# Substitutions in a minibinder against an Ardenticatenales histidine kinase

The target was a histidine kinase from an Ardenticatenales bacterium, possibly a single domain of it.

Target sequence: MTEPHRATILVVEDNADNMFVVIELISRMPSVHFVDGYVTGRELFRMIESRPTLIPELILLDIQIPGEDGYMVLKRIRLEPRLAQTRVVALTANVMPQDIEKARLAGFDGFIGKPISFHRFPEQIDRILQGESVWESR

Starting binder sequence: RKGRPYPTKSAYMTMKQALEEFADYLKKEGPTKSTLKNYNFFLDIFLDVQKDYIEGSKIRKEKGLPD

Folding the sequences together gives this model.
Amino acid sequence: MTEPHRATILVVEDNADNMFVVIELISRMPSVHFVDGYVTGRELFRMIESRPTLIPELILLDIQIPGEDGYMVLKRIRLEPRLAQTRVVALTANVMPQDIEKARLAGFDGFIGKPISFHRFPEQIDRILQGESVWESR
Amino acid sequence: RKGRPYPTKSAYMTMKQALEEFADYLKKEGPTKSTLKNYNFFLDIFLDVQKDYIEGSKIRKEKGLPD
Repeated sequence: MTEPHRATILVVEDNADNMFVVIELISRMPSVHFVDGYVTGRELFRMIESRPTLIPELILLDIQIPGEDGYMVLKRIRLEPRLAQTRVVALTANVMPQDIEKARLAGFDGFIGKPISFHRFPEQIDRILQGESVWESR
Repeated sequence: RKGRPYPTKSAYMTMKQALEEFADYLKKEGPTKSTLKNYNFFLDIFLDVQKDYIEGSKIRKEKGLPD
């Protein structure tokens, strides 16, 4: 038997209550080794730069962070060779069809709408970690 | 809790509502072994959060701070 793979997940979310809920759920998942949160893409990149050996399997990115263009954050992630295999999934309250289509065309690997669903969110994360494309408004 | 912030009332109520919605889902759809296991997993998380919220609420009350 092989050792279980356990993922590193990073979360970009500016709302403290949303961050708390997401971190509490993810940190308790057996498939997760490490989870941490950043209130901006700038803080995310500071962390990535300070830890050159850190390669997350998944970044959950809120597109709607005030003062920051989430699509530009995605572009910057894509320019990092170390993050070439990292999945980037949108986690956002804007779940109209045009928002989902825009995220798809921009190159997000998936989409999960807020507020998250307790009975679906851990399974959604596990499906993403297993390579599935998850595009769900909730 | 070493260095972790206590949950706010808003975070606590968000998790409470989500758990209640999960319970309603189980009533409507009928529990399976799998969904009941997932519910119990989240119930355990919620009970830890509730304990931390109650403790944080006592500290805020002692300091005259809002919940």

All structures and effects on binding were computed, and none was measured.

## Step 1: F41L

Predicted affinity for the F41L variant went down. In helix 2 of the binder, F41 had rested against target R28, whereas the leucine variant could not be placed reliably. An aromatic face may suit the arginine better than a smaller aliphatic group.

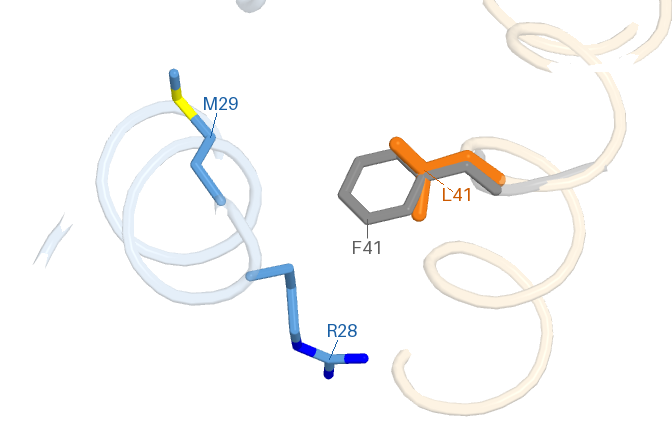
F41L near target R28 and M29, with the old side chain gray, the new one orange and target residues blue. Each close-up shows one of several predicted models, with close polar atoms joined by dashes; the text counts only contacts that most of the models share.

## Step 2: S10R

The S10R variant was predicted to bind about as tightly as the current lead, still the starting design. In helix 1, the serine's hydrogen bond to target D17 gave way to a salt bridge and packing with the same aspartate. Either polar partner apparently sufficed, and S10 was retained.

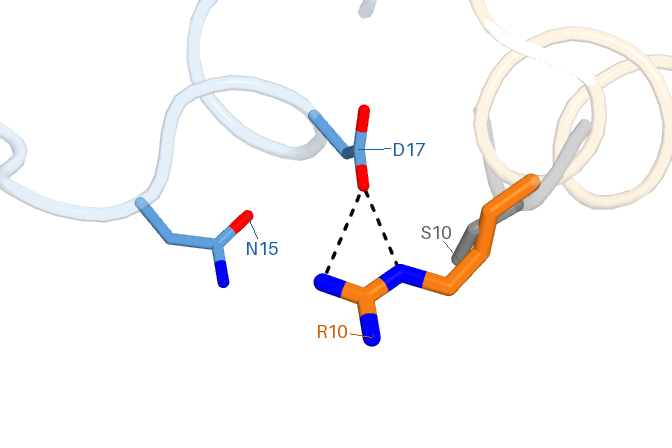
S10R beside target N15 and D17.

## Step 3: P7L/I45Y

After P7L/I45Y, the binder showed a loss in predicted affinity. Loop residue P7 had lain against target F20, and I45 of helix 2 against target L25 and R28. The variant's binding geometry was uncertain, and the effects of the two substitutions could not be separated.

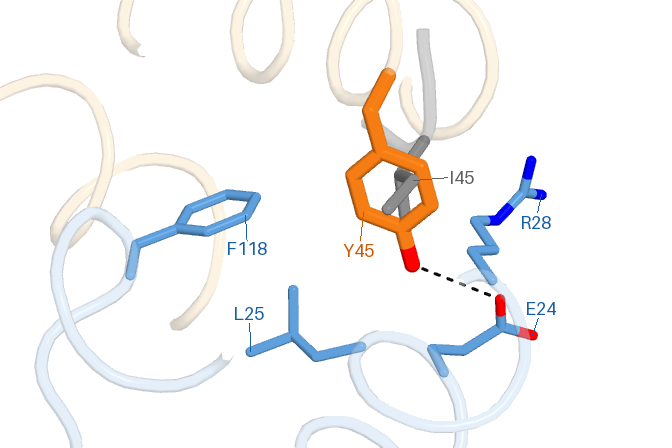
I45Y among target E24, L25, R28 and F118.

## Step 4: N38Q

Variant N38Q gave essentially no change in computed affinity. N38, in helix 2, had no stable target contact, and the longer glutamine only grazed target H119. Binder V49 gained contact with target E24, while binder F22 lost target F118.

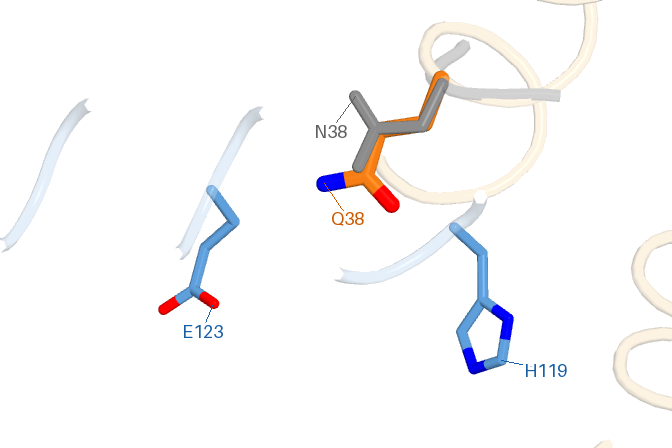
N38Q near target H119 and E123.

## Step 5: N38H

Predicted affinity for N38H stayed about the same. Histidine likewise only brushed target H119, and binder V49 again reached target E24. Both replacements seemed too peripheral to matter, and neither was kept.

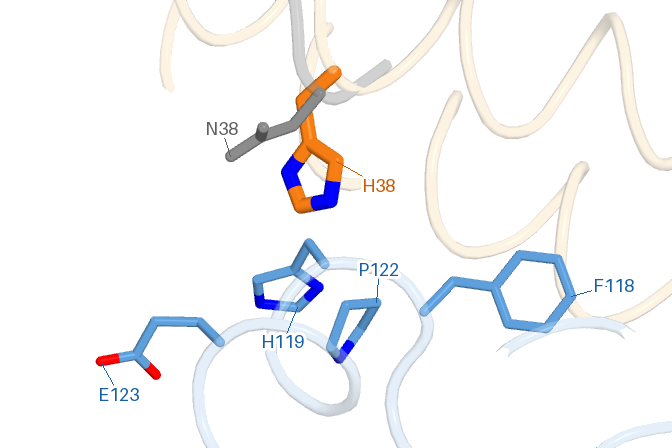
N38H with target F118, H119, P122 and E123.

## Step 6: A11Q/F41W

The A11Q/F41W variant was predicted to bind far more tightly and became the current lead. In helix 1, A11 had touched only target D17; glutamine also packed against target F20 and hydrogen-bonded to the backbone of target A16. W41 kept the contact with target R28 and extended across L25, M29 and P122, a largely nonpolar patch suited to a broad indole ring.

Binder T14, M15 and V49 gained contacts with target V21, F20 and E24, respectively. Binder T8 lost its hydrogen bond to target D17, and binder M15 and F22 lost target F118. Wider coverage plausibly outweighed these losses, although neither substitution was tested alone.

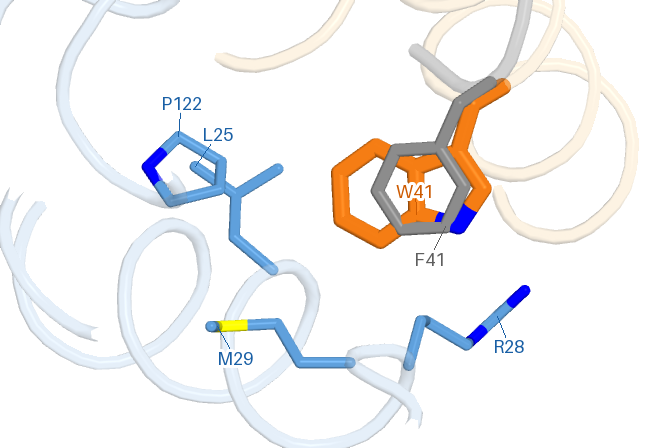
F41W with target L25, R28, M29 and P122.

## Step 7: A18L

After A18L, the binder showed a gain in predicted affinity, and the substitution was carried forward. In helix 1, alanine had reached only target F118, whereas leucine spanned V21 and F118, probably filling the hydrophobic space between them. Binder M15 and F22 regained target F118, and a close approach of like charges, binder R4 and target R28, disappeared.

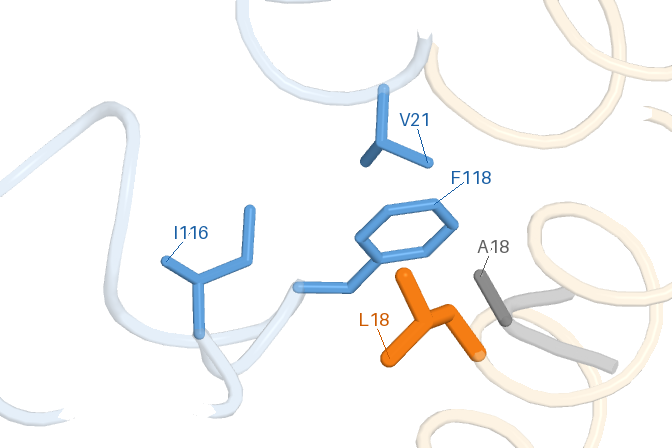
A18L beside target V21, I116 and F118.

## Step 8: L18T

Variant L18T gave a loss in computed affinity. Threonine kept target F118 but not V21, consistent with a side chain too short and polar for the site. Also lost were the hydrogen bond from binder Q11 to target A16, the packing of binder M15 on target F118, and the salt bridge from binder E21 to target R138.

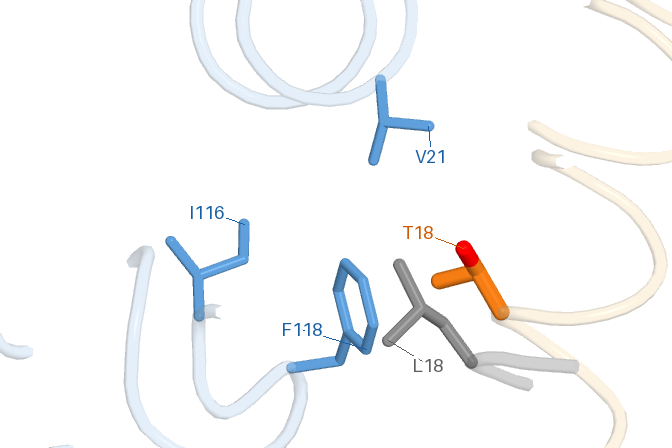
L18T beside target V21, I116 and F118.

## Step 9: V49W

Predicted affinity for V49W fell sharply. The valine, in helix 2, had nestled against target F20 and E24, and no dependable binding mode emerged with tryptophan. The indole may have been too bulky for this position.

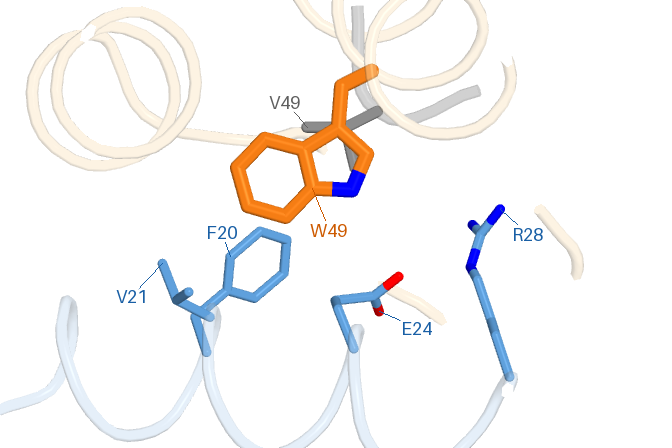
V49W with target F20, V21, E24 and R28.

## Step 10: E21R

The E21R variant was predicted to bind less tightly than the current lead. Reversing this helix 1 charge removed the salt bridge to target R138 and left only a glancing contact with target P115. Binder R4 also came close to target R28 again. Both electrostatic changes probably worked against binding.

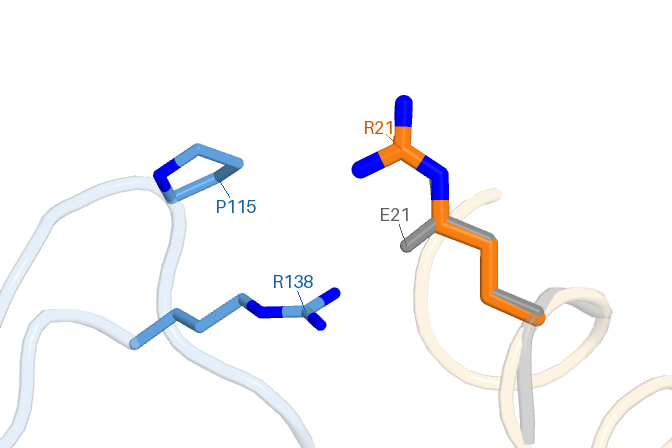
E21R near target P115 and R138.

## Step 11: L18V

After L18V, the binder showed a loss in predicted affinity. Valine still touched target V21 and F118, but binder M15 and F22 lost that phenylalanine, and binder R1 lost a salt bridge to target E24. Since alanine, threonine and valine all trailed leucine, its longer nonpolar reach appeared to support the surrounding packing.

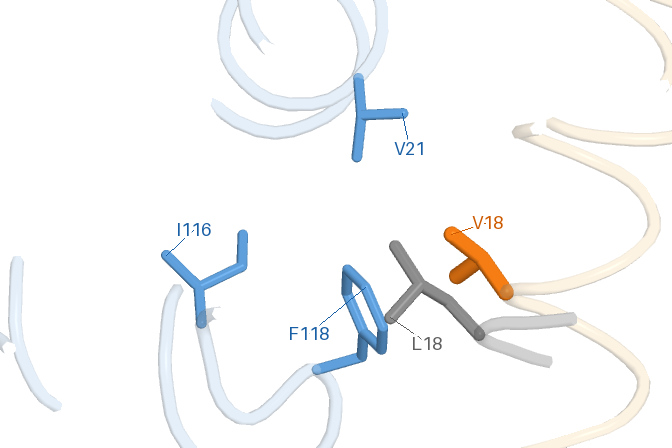
L18V beside target V21, I116 and F118.

## Step 12: P7M/Q11F

Variant P7M/Q11F gave a large loss in computed affinity. Binder P7 and Q11 had both contacted target F20, with Q11 also engaging target A16 and D17. The variant had no well-defined placement. Methionine lacks the rigidity of proline and phenylalanine lacks the hydrogen-bonding amide of glutamine, so either could have been responsible.

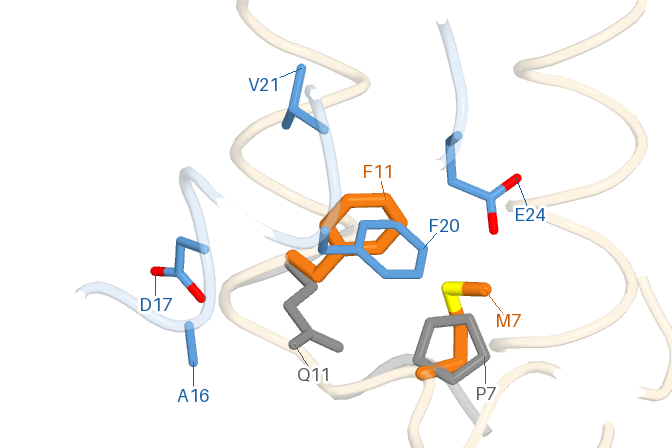
P7M/Q11F laid onto the earlier design's pose, with target A16, D17, F20, V21 and E24.

## Step 13: V49Q

Predicted affinity for V49Q dropped steeply. Glutamine kept the contact with target F20 and hydrogen-bonded to target E24, where valine had simply packed. Binder M15 gained target E24, while binder W41 lost target P122. These changes did not readily explain so large a drop, but together with V49W the result suggested a need for a compact nonpolar residue.

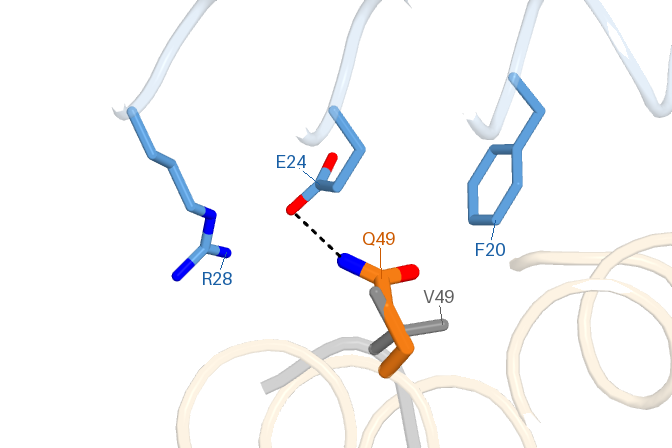
V49Q near target F20, E24 and R28.

## Step 14: S10V/F22K

The S10V/F22K variant was predicted to bind far less tightly than the current lead. Valine touched target D17 without the serine's hydrogen bond. Further along helix 1, lysine kept the phenylalanine's contact with target F118 but lost H119.

Binder Q11 switched its hydrogen bond from target A16 to D17, binder E21 traded its salt bridge with target R138 for packing on F118, and binder M15 lost target F118. A nonpolar group beside an aspartate and a charge beside an aromatic ring were both plausible liabilities, but neither was isolated.

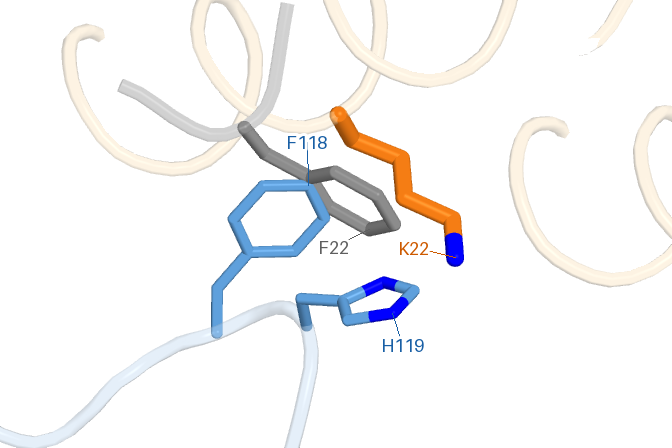
F22K beside target F118 and H119.

## Step 15: T8V

After T8V, the binder showed a large loss in predicted affinity. In the current lead, this loop threonine only skimmed target D17, yet replacing its hydroxyl with a methyl group left the complex poorly defined. So faint a contact did not account for the result.

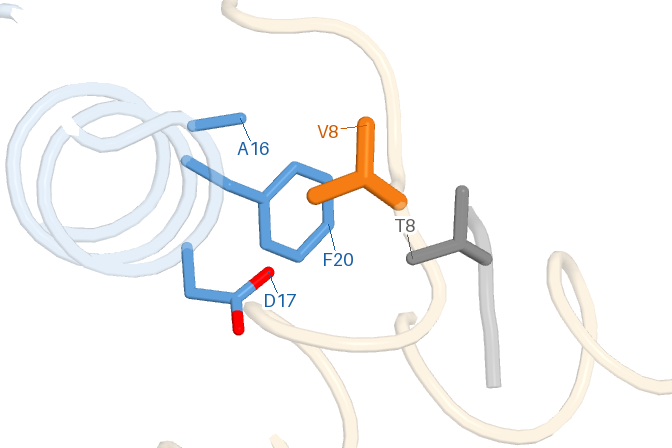
T8V laid onto the earlier design's pose, with target A16, D17 and F20.

## Step 16: F42H

Variant F42H gave a gain in computed affinity and became the current lead. In helix 2, histidine preserved the phenylalanine's packing against target L25, F118 and P122 and added a hydrogen bond to the F118 backbone. The imidazole apparently supplied a polar anchor while still providing a flat ring. Binder N38 also gained a hydrogen bond to the backbone of target H119, and the backbone of binder Q11 formed one with target D17.

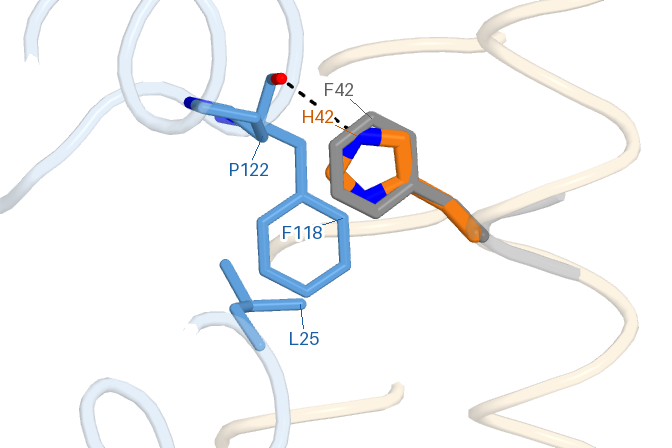
F42H among target L25, F118 and P122.

## Step 17: M15Y

Predicted affinity for M15Y was about unchanged. In helix 1, tyrosine kept the methionine's contacts with target F20, V21 and F118 and added L25. This hydrophobic surface seemed to accept either large side chain, and M15 was retained.

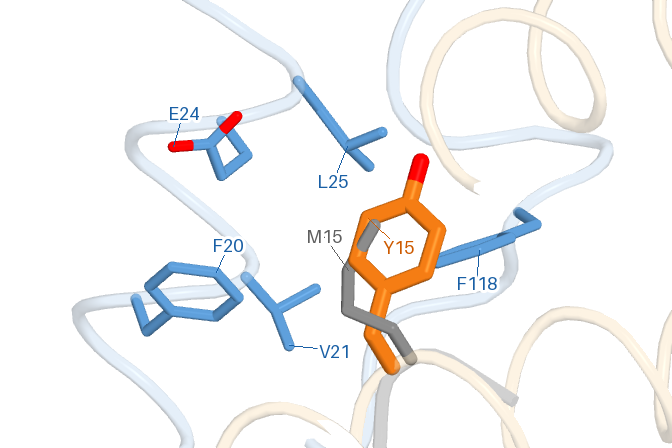
M15Y with target F20, V21, E24, L25 and F118.

## Step 18: T8H

The T8H variant was predicted to bind far less tightly than the current lead. As with valine, replacing the threonine at the fringe of target D17 left no trustworthy binding geometry. T8 may help shape the binder's loop, although the interface contacts could not establish this.

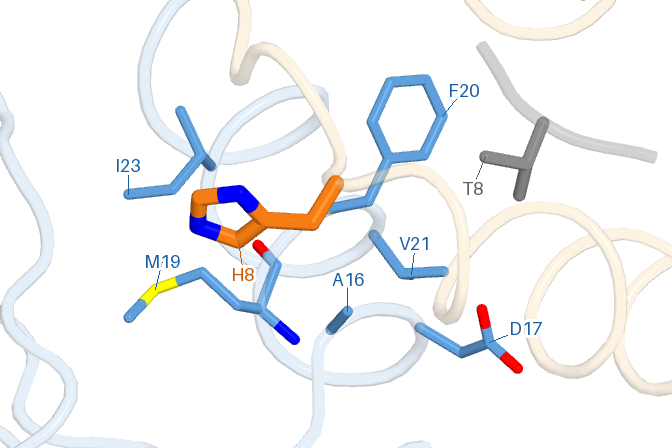
T8H laid onto the earlier design's pose, with target A16, D17, M19, F20, V21 and I23.

## Step 19: I45L

After I45L, the binder showed a loss in predicted affinity. Isoleucine had contacted only target R28, while leucine also reached E24 and L25, and binder M15 gained target E24. However, binder H42 lost target L25 and binder V49 lost target E24. The altered branching may have won contacts at its neighbors' expense.

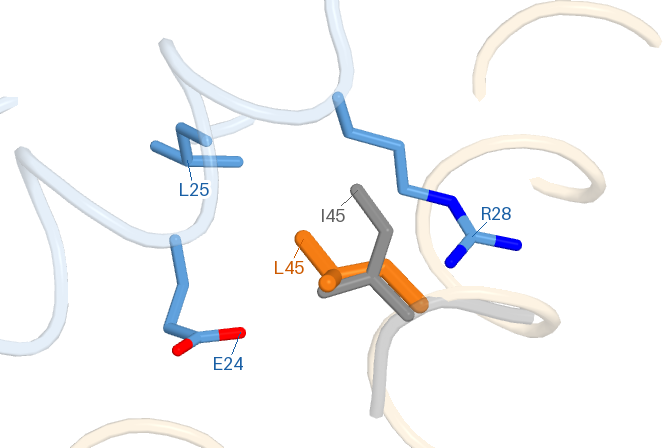
I45L near target E24, L25 and R28.

## Final design and target preferences

The best design overall, from step 16, carried A11Q/A18L/F41W/F42H. It was predicted to bind far more tightly than the starting design, with a confidently modelled interface.

Final binder sequence: RKGRPYPTKSQYMTMKQLLEEFADYLKKEGPTKSTLKNYNWHLDIFLDVQKDYIEGSKIRKEKGLPD

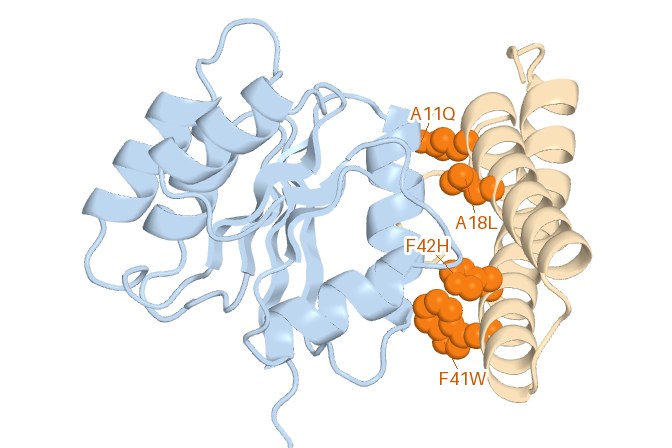
The whole final complex, with the target pale blue, the binder pale orange and side chains differing from the start as orange spheres.

The predictions favored close coverage of the hydrophobic surface formed by target F20, V21, L25, M29, F118 and P122. On the binder, this meant leucine at 18, methionine or tyrosine at 15, and a compact valine at 49, with L19 and F22 also lining target F118. Histidine at 42 combined ring packing with a hydrogen bond to the target backbone. Tryptophan at 41 and glutamine at 11 were favored as a pair.

Around this core, the preferred designs matched the target's polar groups. Serine or arginine at binder position 10 met target D17, and binder Y25 and N38 hydrogen-bonded to target H119. Salt bridges joined binder E21 to target R138, binder D48 to target R28, and binder R1 and R4 to target E24.

The predictions argued against shorter side chains at binder position 18, leucine at 41 or 45, arginine at 21, tryptophan or glutamine at 49, and valine or histidine in place of T8. Replacements of P7 and F22 were disfavored only in combination with other substitutions, so their individual roles remained uncertain.